A histidine on one helix of the target, a flavin reductase from Micromonospora, offers a polar ring amid a site rich in alanine, leucine and valine. An 80-residue minibinder is modelled against this surface, using its first and fourth helices.

Target sequence: MPKPSPHPDQPRPLAQPGRPAVTTHHPIKPDWTCGGCAGEWPCQTRRRELRAEYDRAPVSLALYLAAQLVDAAQDLAHVPAGHLHYRFLGGTR

Starting binder: MKLEELKEEVDRLIWIFLEAKAKDLPTAFRIIRKEVPKSGLSRELLELIDRYIKEEGKDWKEFLKELAEIARKKEEEEEE

Structure prediction before any mutation:
Amino acid sequence: MPKPSPHPDQPRPLAQPGRPAVTTHHPIKPDWTCGGCAGEWPCQTRRRELRAEYDRAPVSLALYLAAQLVDAAQDLAHVPAGHLHYRFLGGTR
Amino acid sequence: MKLEELKEEVDRLIWIFLEAKAKDLPTAFRIIRKEVPKSGLSRELLELIDRYIKEEGKDWKEFLKELAEIARKKEEEEEE
């Protein structure tokens, strides 16, 4: 059984504003699902976290996601290139 | 090199990589070097690519991460 811990009913220090200290929304390889919400990574929540972390640095954000895309393409080789490109980089324009 | 040009160049690199289905950095960079005249890549980016070809154990993730740090520094300078 999960042990009682300071989890949902005890406030942890939230991720610091503009700088998430810890995220559960990391990619779970090789399927590249989100560890926090189980949808496709990057998920909506992770995209918001990254936009806050890369505030006023959209080129840096795009390059970070490009690095993730290159890594993901090795695991998701059967997904068409355009779909992967849009999935990772489509929102950084 | 301007920030928008860097982003466009990286996007071109990513498309070449994805369409070639390259499995590793040396393979991807070999393909990119064959495409250089069509790509329009800047001298600065080509020099960085050449450096990474010579460094064993590096991959696309580390290459692009280094570019992201360069871009972040440039973005901070432009904000000041």

All structures and binding outcomes here are computational predictions, and none has been measured. Mutations are always in the binder, and each mutant is made from and compared with the incumbent, the best design up to that point.

What happens when isoleucine 49 goes to alanine and lysine 73 to glutamate?

Result: The mutant ranks better and becomes the incumbent. Neither position holds a lasting contact with the target, before or after, so any effect is presumably indirect. Elsewhere, binder Arg72 gains a hydrogen bond to the backbone of target Glu53, and binder Ala71 shifts from target Val59 to Ser60.

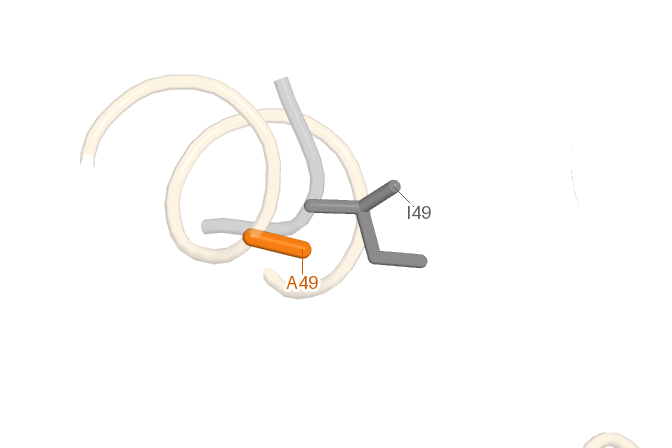
Isoleucine 49 to alanine, with no target residue near enough to draw; close-ups show the old side chain gray, the new one orange and target residues blue. Here and below, any dashes link polar atoms that lie close in one sampled model; the discussion ignores those that don't recur across predictions.

How does the binder fare with lysine 7 to tyrosine and arginine 72 to lysine?

Result: It ranks worse. Tyr7 keeps the lysine's contacts with target Val59 and Ala62, still hydrogen-bonds to Thr92 and adds Arg93. Lys72 meets target Tyr54 and Ser60 but lacks arginine's bond to the Glu53 backbone, a possible cost of the shorter side chain.

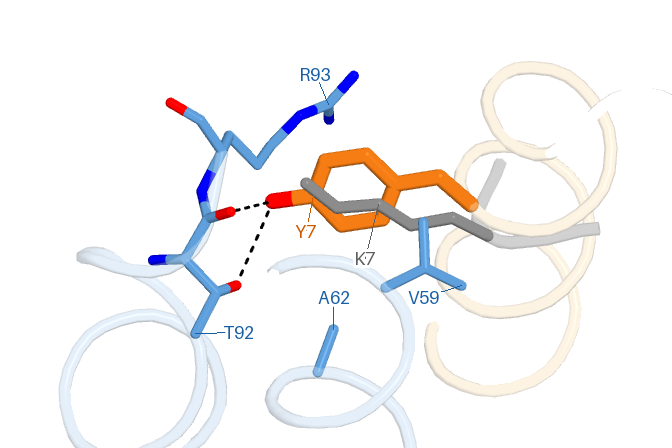
Lysine 7 to tyrosine, with target Val59, Ala62, Thr92 and Arg93.

What follows from lysine 7 to glutamate with tryptophan 15 to tyrosine?

Result: By the model, binding is far less likely, and the mutant cannot be placed reliably. Trp15 covers target Ala81 and Gly82 and hydrogen-bonds to His85, a fit that a smaller ring may not reproduce. The charge reversal at position 7 could equally be responsible.

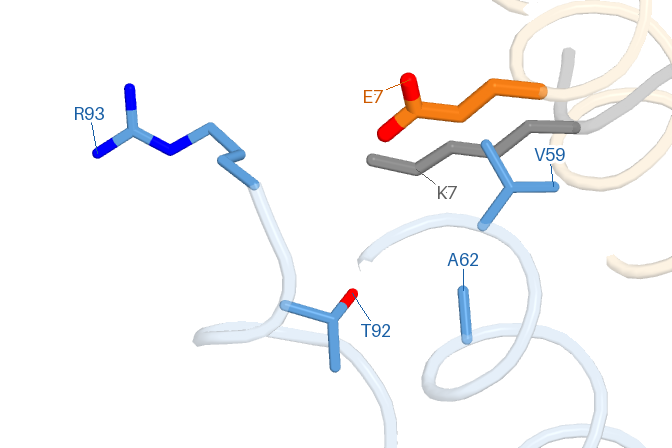
Lysine 7 to glutamate, with target Val59, Ala62, Thr92 and Arg93.

What about leucine 3 to methionine and glutamate 79 to leucine?

Result: This pair ranks worse. Met3 rests against target Val59 as leucine does. Leu79 still touches target Arg56 but, being uncharged, cannot keep glutamate's salt bridge. That loss may matter, as may the disappearance of binder Arg72's bond to target Glu53.

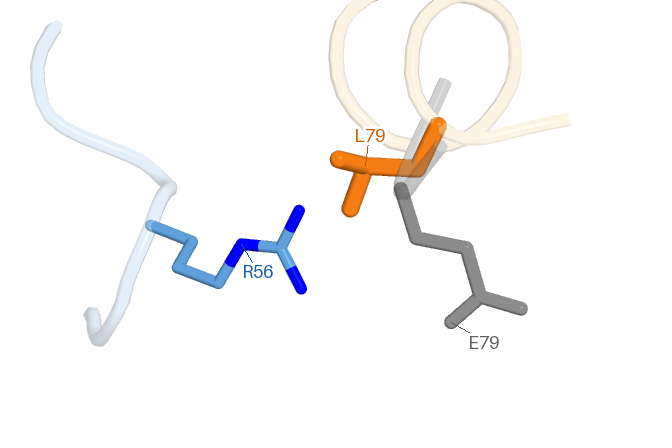
Glutamate 79 to leucine, with target Arg56.

Where do alanine 68 to lysine and glutamate 75 to glycine leave the design?

Result: It ranks worse than the incumbent. Lys68 hydrogen-bonds to target Tyr54, but the backbone bond from position 68 to target Ser60 goes. Glycine cannot replace Glu75's hydrogen bonds to the backbone of target Val59 and Ser60, and may also loosen the binder's helix.

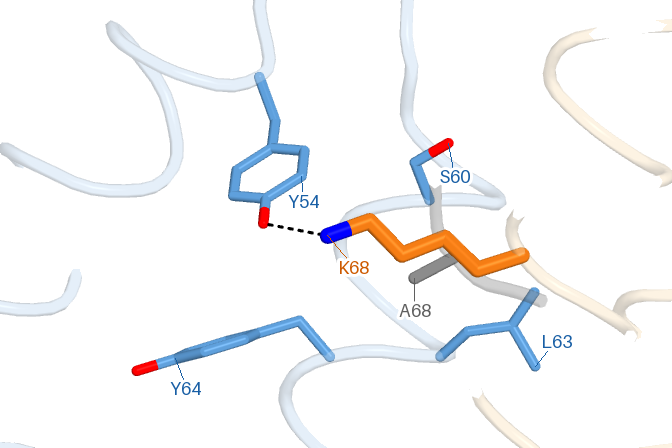
Alanine 68 to lysine, with target Tyr54, Ser60, Leu63 and Tyr64.

What is the effect of leucine 3 to serine and isoleucine 14 to valine?

Result: The model finds binding more likely, and both mutations are carried forward. Ser3 still meets target Val59, while Val14 only grazes target Ala66, Leu69 and His85, where isoleucine sits against Ala66. Binder Leu6 now reaches target Leu63 and binder Ala71 regains Val59, so the smaller side chains may let the helices settle differently.

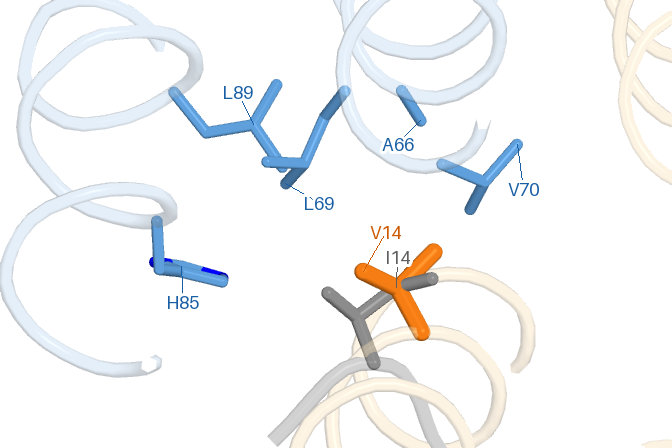
Isoleucine 14 to valine, with target Ala66, Leu69, Val70, His85 and Leu89.

How do leucine 18 to lysine and glutamate 76 to arginine compare?

Result: They rank far worse, with no dependable model of the complex. In the incumbent, Leu18 lies against target Leu69 and His85, whereas Glu76 has no consistent partner. Putting a charge into that largely nonpolar contact is the likelier cause.

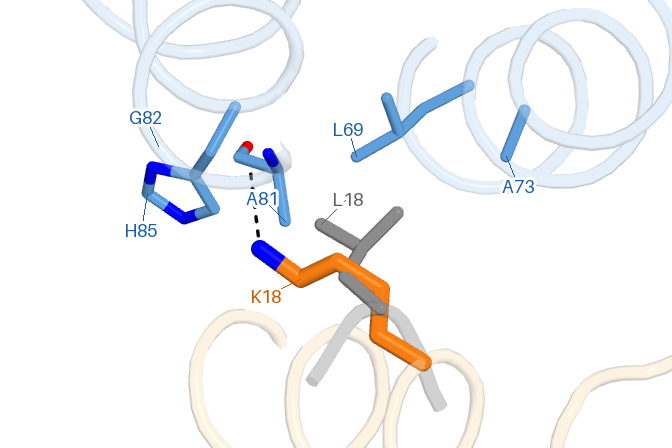
Leucine 18 to lysine, with target Leu69, Ala73, Ala81, Gly82 and His85.

What comes of glutamate 5 to arginine and tryptophan 60 to phenylalanine?

Result: This mutant ranks better and takes over as incumbent. Position 5 stays clear of the interface, and Phe60 keeps tryptophan's contact with target Val70, suggesting that a smaller aromatic ring suffices. Binder Lys21 gains a hydrogen bond to the backbone of target Ala77, though neither mutation can be credited alone.

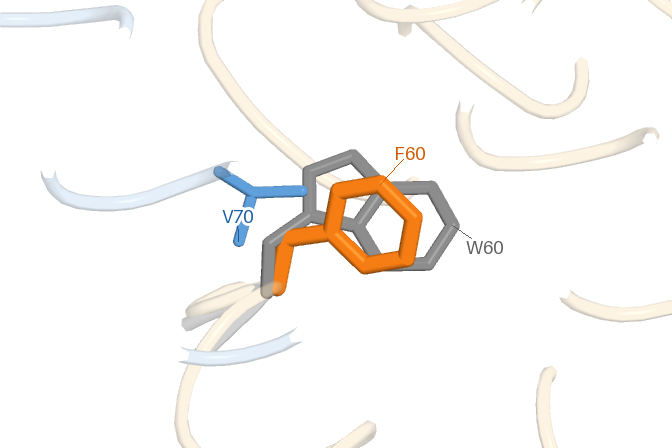
Tryptophan 60 to phenylalanine, with target Val70.

How does glutamate 4 to aspartate combine with lysine 7 to tyrosine?

Result: The combination ranks far worse. Asp4 loses glutamate's faint contact with target Val59, while Tyr7 spreads across target Pro58, Val59, Ala62, Thr92 and Arg93. Binder Ser3, Leu6 and Lys21 lose their former partners, so the ring's wider reach may come at the price of displacing helix 1.

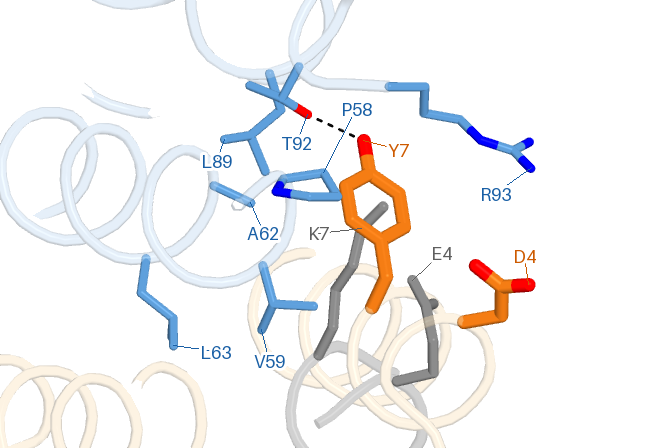
Lysine 7 to tyrosine and glutamate 4 to aspartate, with target residues including Pro58, Val59, Ala62, Thr92 and Arg93.

And glutamate 4 to aspartate with arginine 72 to lysine?

Result: Predicted binding is far less likely. Lys72 again trades the bond to target Glu53 for contacts with Tyr54 and Ser60, and binder Lys21 lets go of target Ala77. Asp4, shared with the previous mutant, is also suspect: it makes no lasting contact, but aspartate suits helices less well than glutamate.

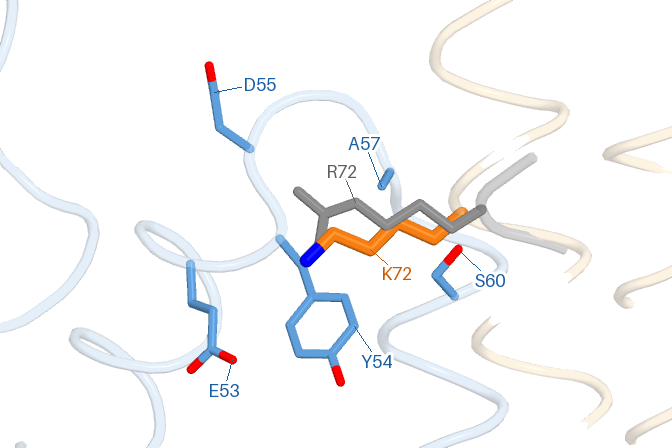
Arginine 72 to lysine, with target Glu53, Tyr54, Asp55, Ala57 and Ser60.

What does the model make of leucine 18 to asparagine and alanine 71 to proline?

Result: It ranks the mutant far worse and settles on no trustworthy arrangement. Asparagine puts a polar group where Leu18 meets target Leu69 and His85. Proline may distort helix 4 just where Ala71 nestles against target Val59 and Ser60.

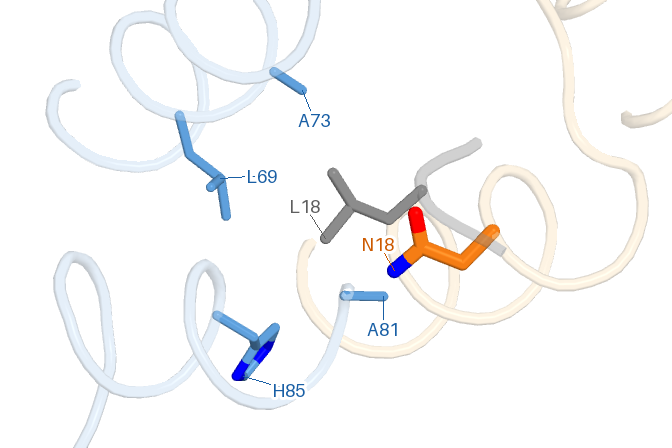
Leucine 18 to asparagine, laid onto the earlier design's pose, with target Leu69, Ala73, Ala81 and His85.

What if tryptophan 15 changes to glutamine and leucine 67 to aspartate?

Result: The mutant is far less likely to bind, by the model, and its position is uncertain. Glutamine can hydrogen-bond but lacks the broad ring that covers target Ala81, Gly82 and His85. Leu67 only brushes target Leu63, yet a charge there could disturb that nonpolar patch or the binder's own fold.

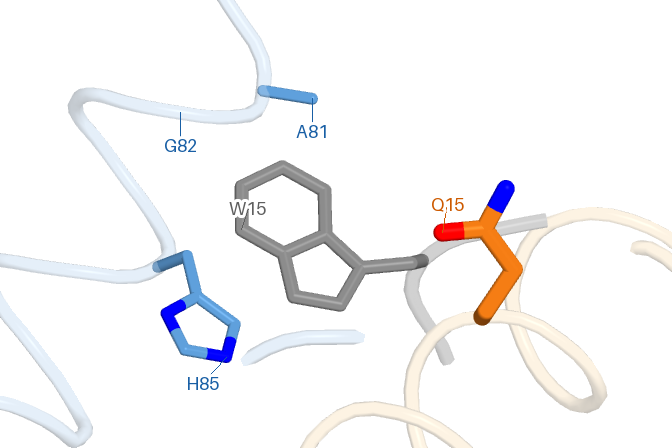
Tryptophan 15 to glutamine, with target Ala81, Gly82 and His85.

How do alanine 68 to phenylalanine and arginine 72 to glutamine perform?

Result: Together they rank far worse. Phe68 touches target Tyr54, Ser60 and Leu63 but loses the backbone bond to Ser60, perhaps because its bulk holds the helix away. Gln72 gives up target Glu53 and Ala57 and only skims Ser60.

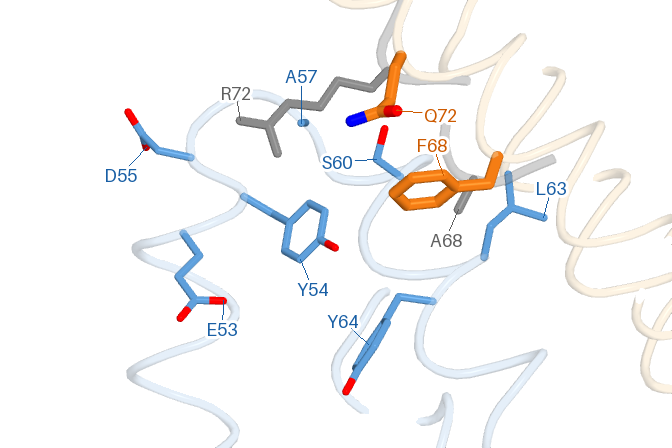
Alanine 68 to phenylalanine and arginine 72 to glutamine, with target residues including Glu53, Tyr54, Ser60 and Leu63.

What happens with leucine 67 to glutamine and arginine 72 to tryptophan?

Result: The mutant ranks worse. Gln67 remains in slight contact with target Leu63. Trp72 lies against target Tyr54, Ala57 and Ser60 but, like the other replacements for arginine, misses the Glu53 backbone bond. The added surface apparently does not compensate, and binder Lys21 also loses target Ala77.

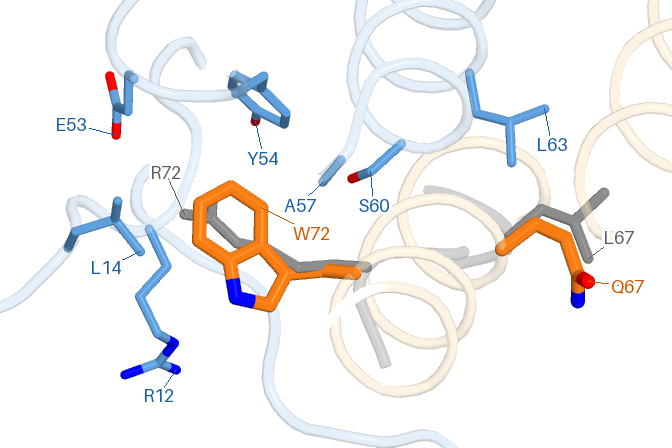
Arginine 72 to tryptophan and leucine 67 to glutamine, with the old binder laid onto the new pose and target residues including Glu53, Tyr54, Ala57, Ser60 and Leu63.

Where does lysine 7 to isoleucine lead, paired with glutamate 75 to glutamine?

Result: To a far worse ranking, and no credible docked structure. Glu75's carboxylate is well suited to accepting hydrogen bonds from the backbone of target Val59 and Ser60, and a neutral amide may do this poorly. Branched isoleucine may also fit badly where Lys7 lies along target Val59 and Ala62.

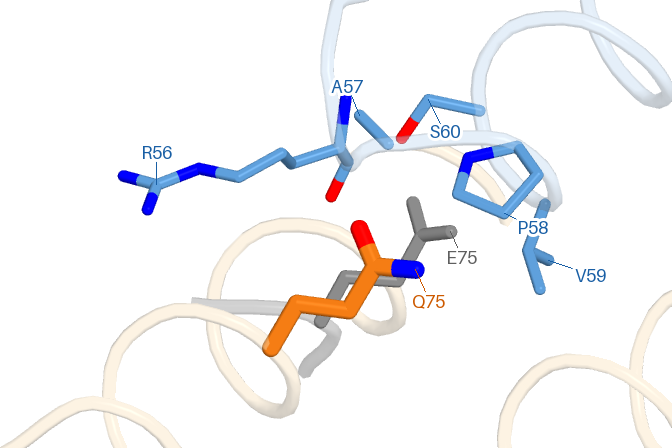
Glutamate 75 to glutamine, with target Arg56, Ala57, Pro58, Val59 and Ser60.

What about serine 3 to glutamate and glutamate 75 to aspartate?

Result: The model rates binding far less likely and cannot locate the binder with confidence. Asp75 keeps the charge but may be too short to reach the backbone of target Val59 and Ser60. Glu3 meanwhile brings a charge to a position touching that nonpolar valine.

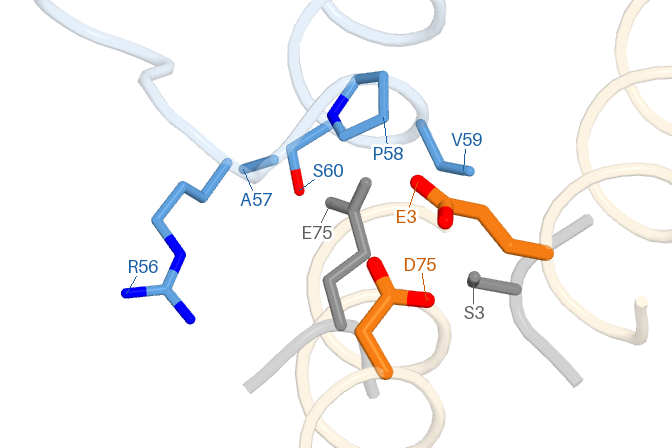
Glutamate 75 to aspartate and serine 3 to glutamate, with target Arg56, Ala57, Pro58, Val59 and Ser60.

How does the binder respond to leucine 64 to aspartate and alanine 68 to serine?

Result: It ranks far worse, and the complex is too uncertain to interpret. Leu64 covers target Ala66, Ala67 and Val70, a greasy patch where burying a carboxylate is probably costly. Serine also adds polarity where Ala68 meets target Leu63.

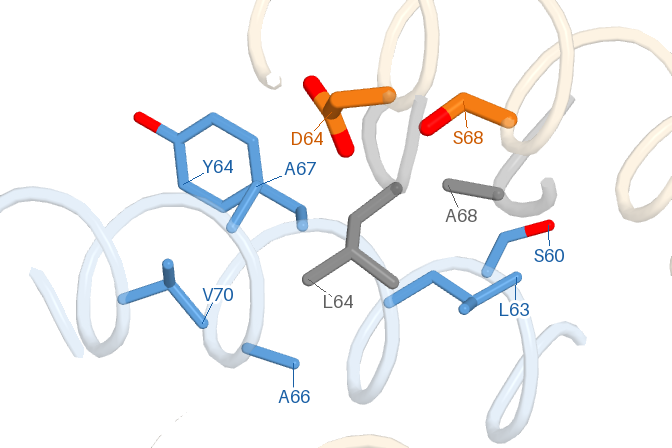
Leucine 64 to aspartate and alanine 68 to serine, with target Ser60, Leu63, Tyr64, Ala66, Ala67 and Val70.

The best design overall carries leucine 3 to serine, glutamate 5 to arginine, isoleucine 14 to valine, isoleucine 49 to alanine, tryptophan 60 to phenylalanine and lysine 73 to glutamate. It ranks far better than the start, and its interface is predicted with confidence.

Final binder: MKSERLKEEVDRLVWIFLEAKAKDLPTAFRIIRKEVPKSGLSRELLELADRYIKEEGKDFKEFLKELAEIAREKEEEEEE

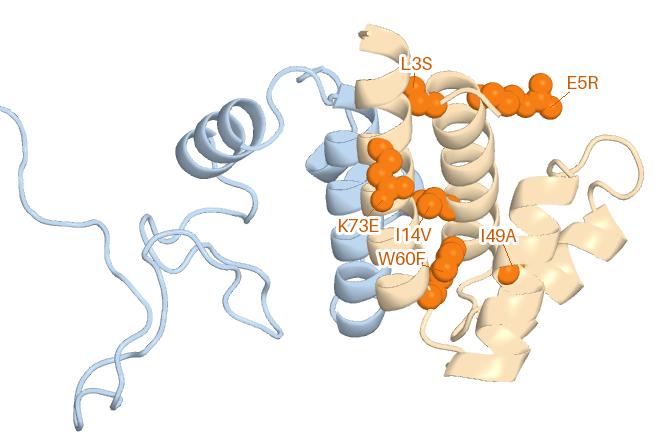
The final complex, with the target pale blue, the binder pale orange and side chains that differ from the start as orange spheres.

Because the mutations come in pairs, single-position preferences remain inferences. The predictions favor nonpolar binder side chains at 10, 14, 18, 60 and 64 along target Leu63, Ala66, Leu69 and Val70, with valine and phenylalanine large enough at 14 and 60. At target His85, they favor the binder's Trp15 ring, with Asp11 hydrogen-bonding alongside.

Around target Val59 and Ser60, they favor small alanines at binder positions 68 and 71, lysine at 7 and full-length glutamate at 75, with Arg72 reaching the backbone of target Glu53. They weigh against polar or charged replacements at 18, 64 and 67, bulk at 68, proline or glycine in helix 4, and trading backbone hydrogen bonds for broader contact.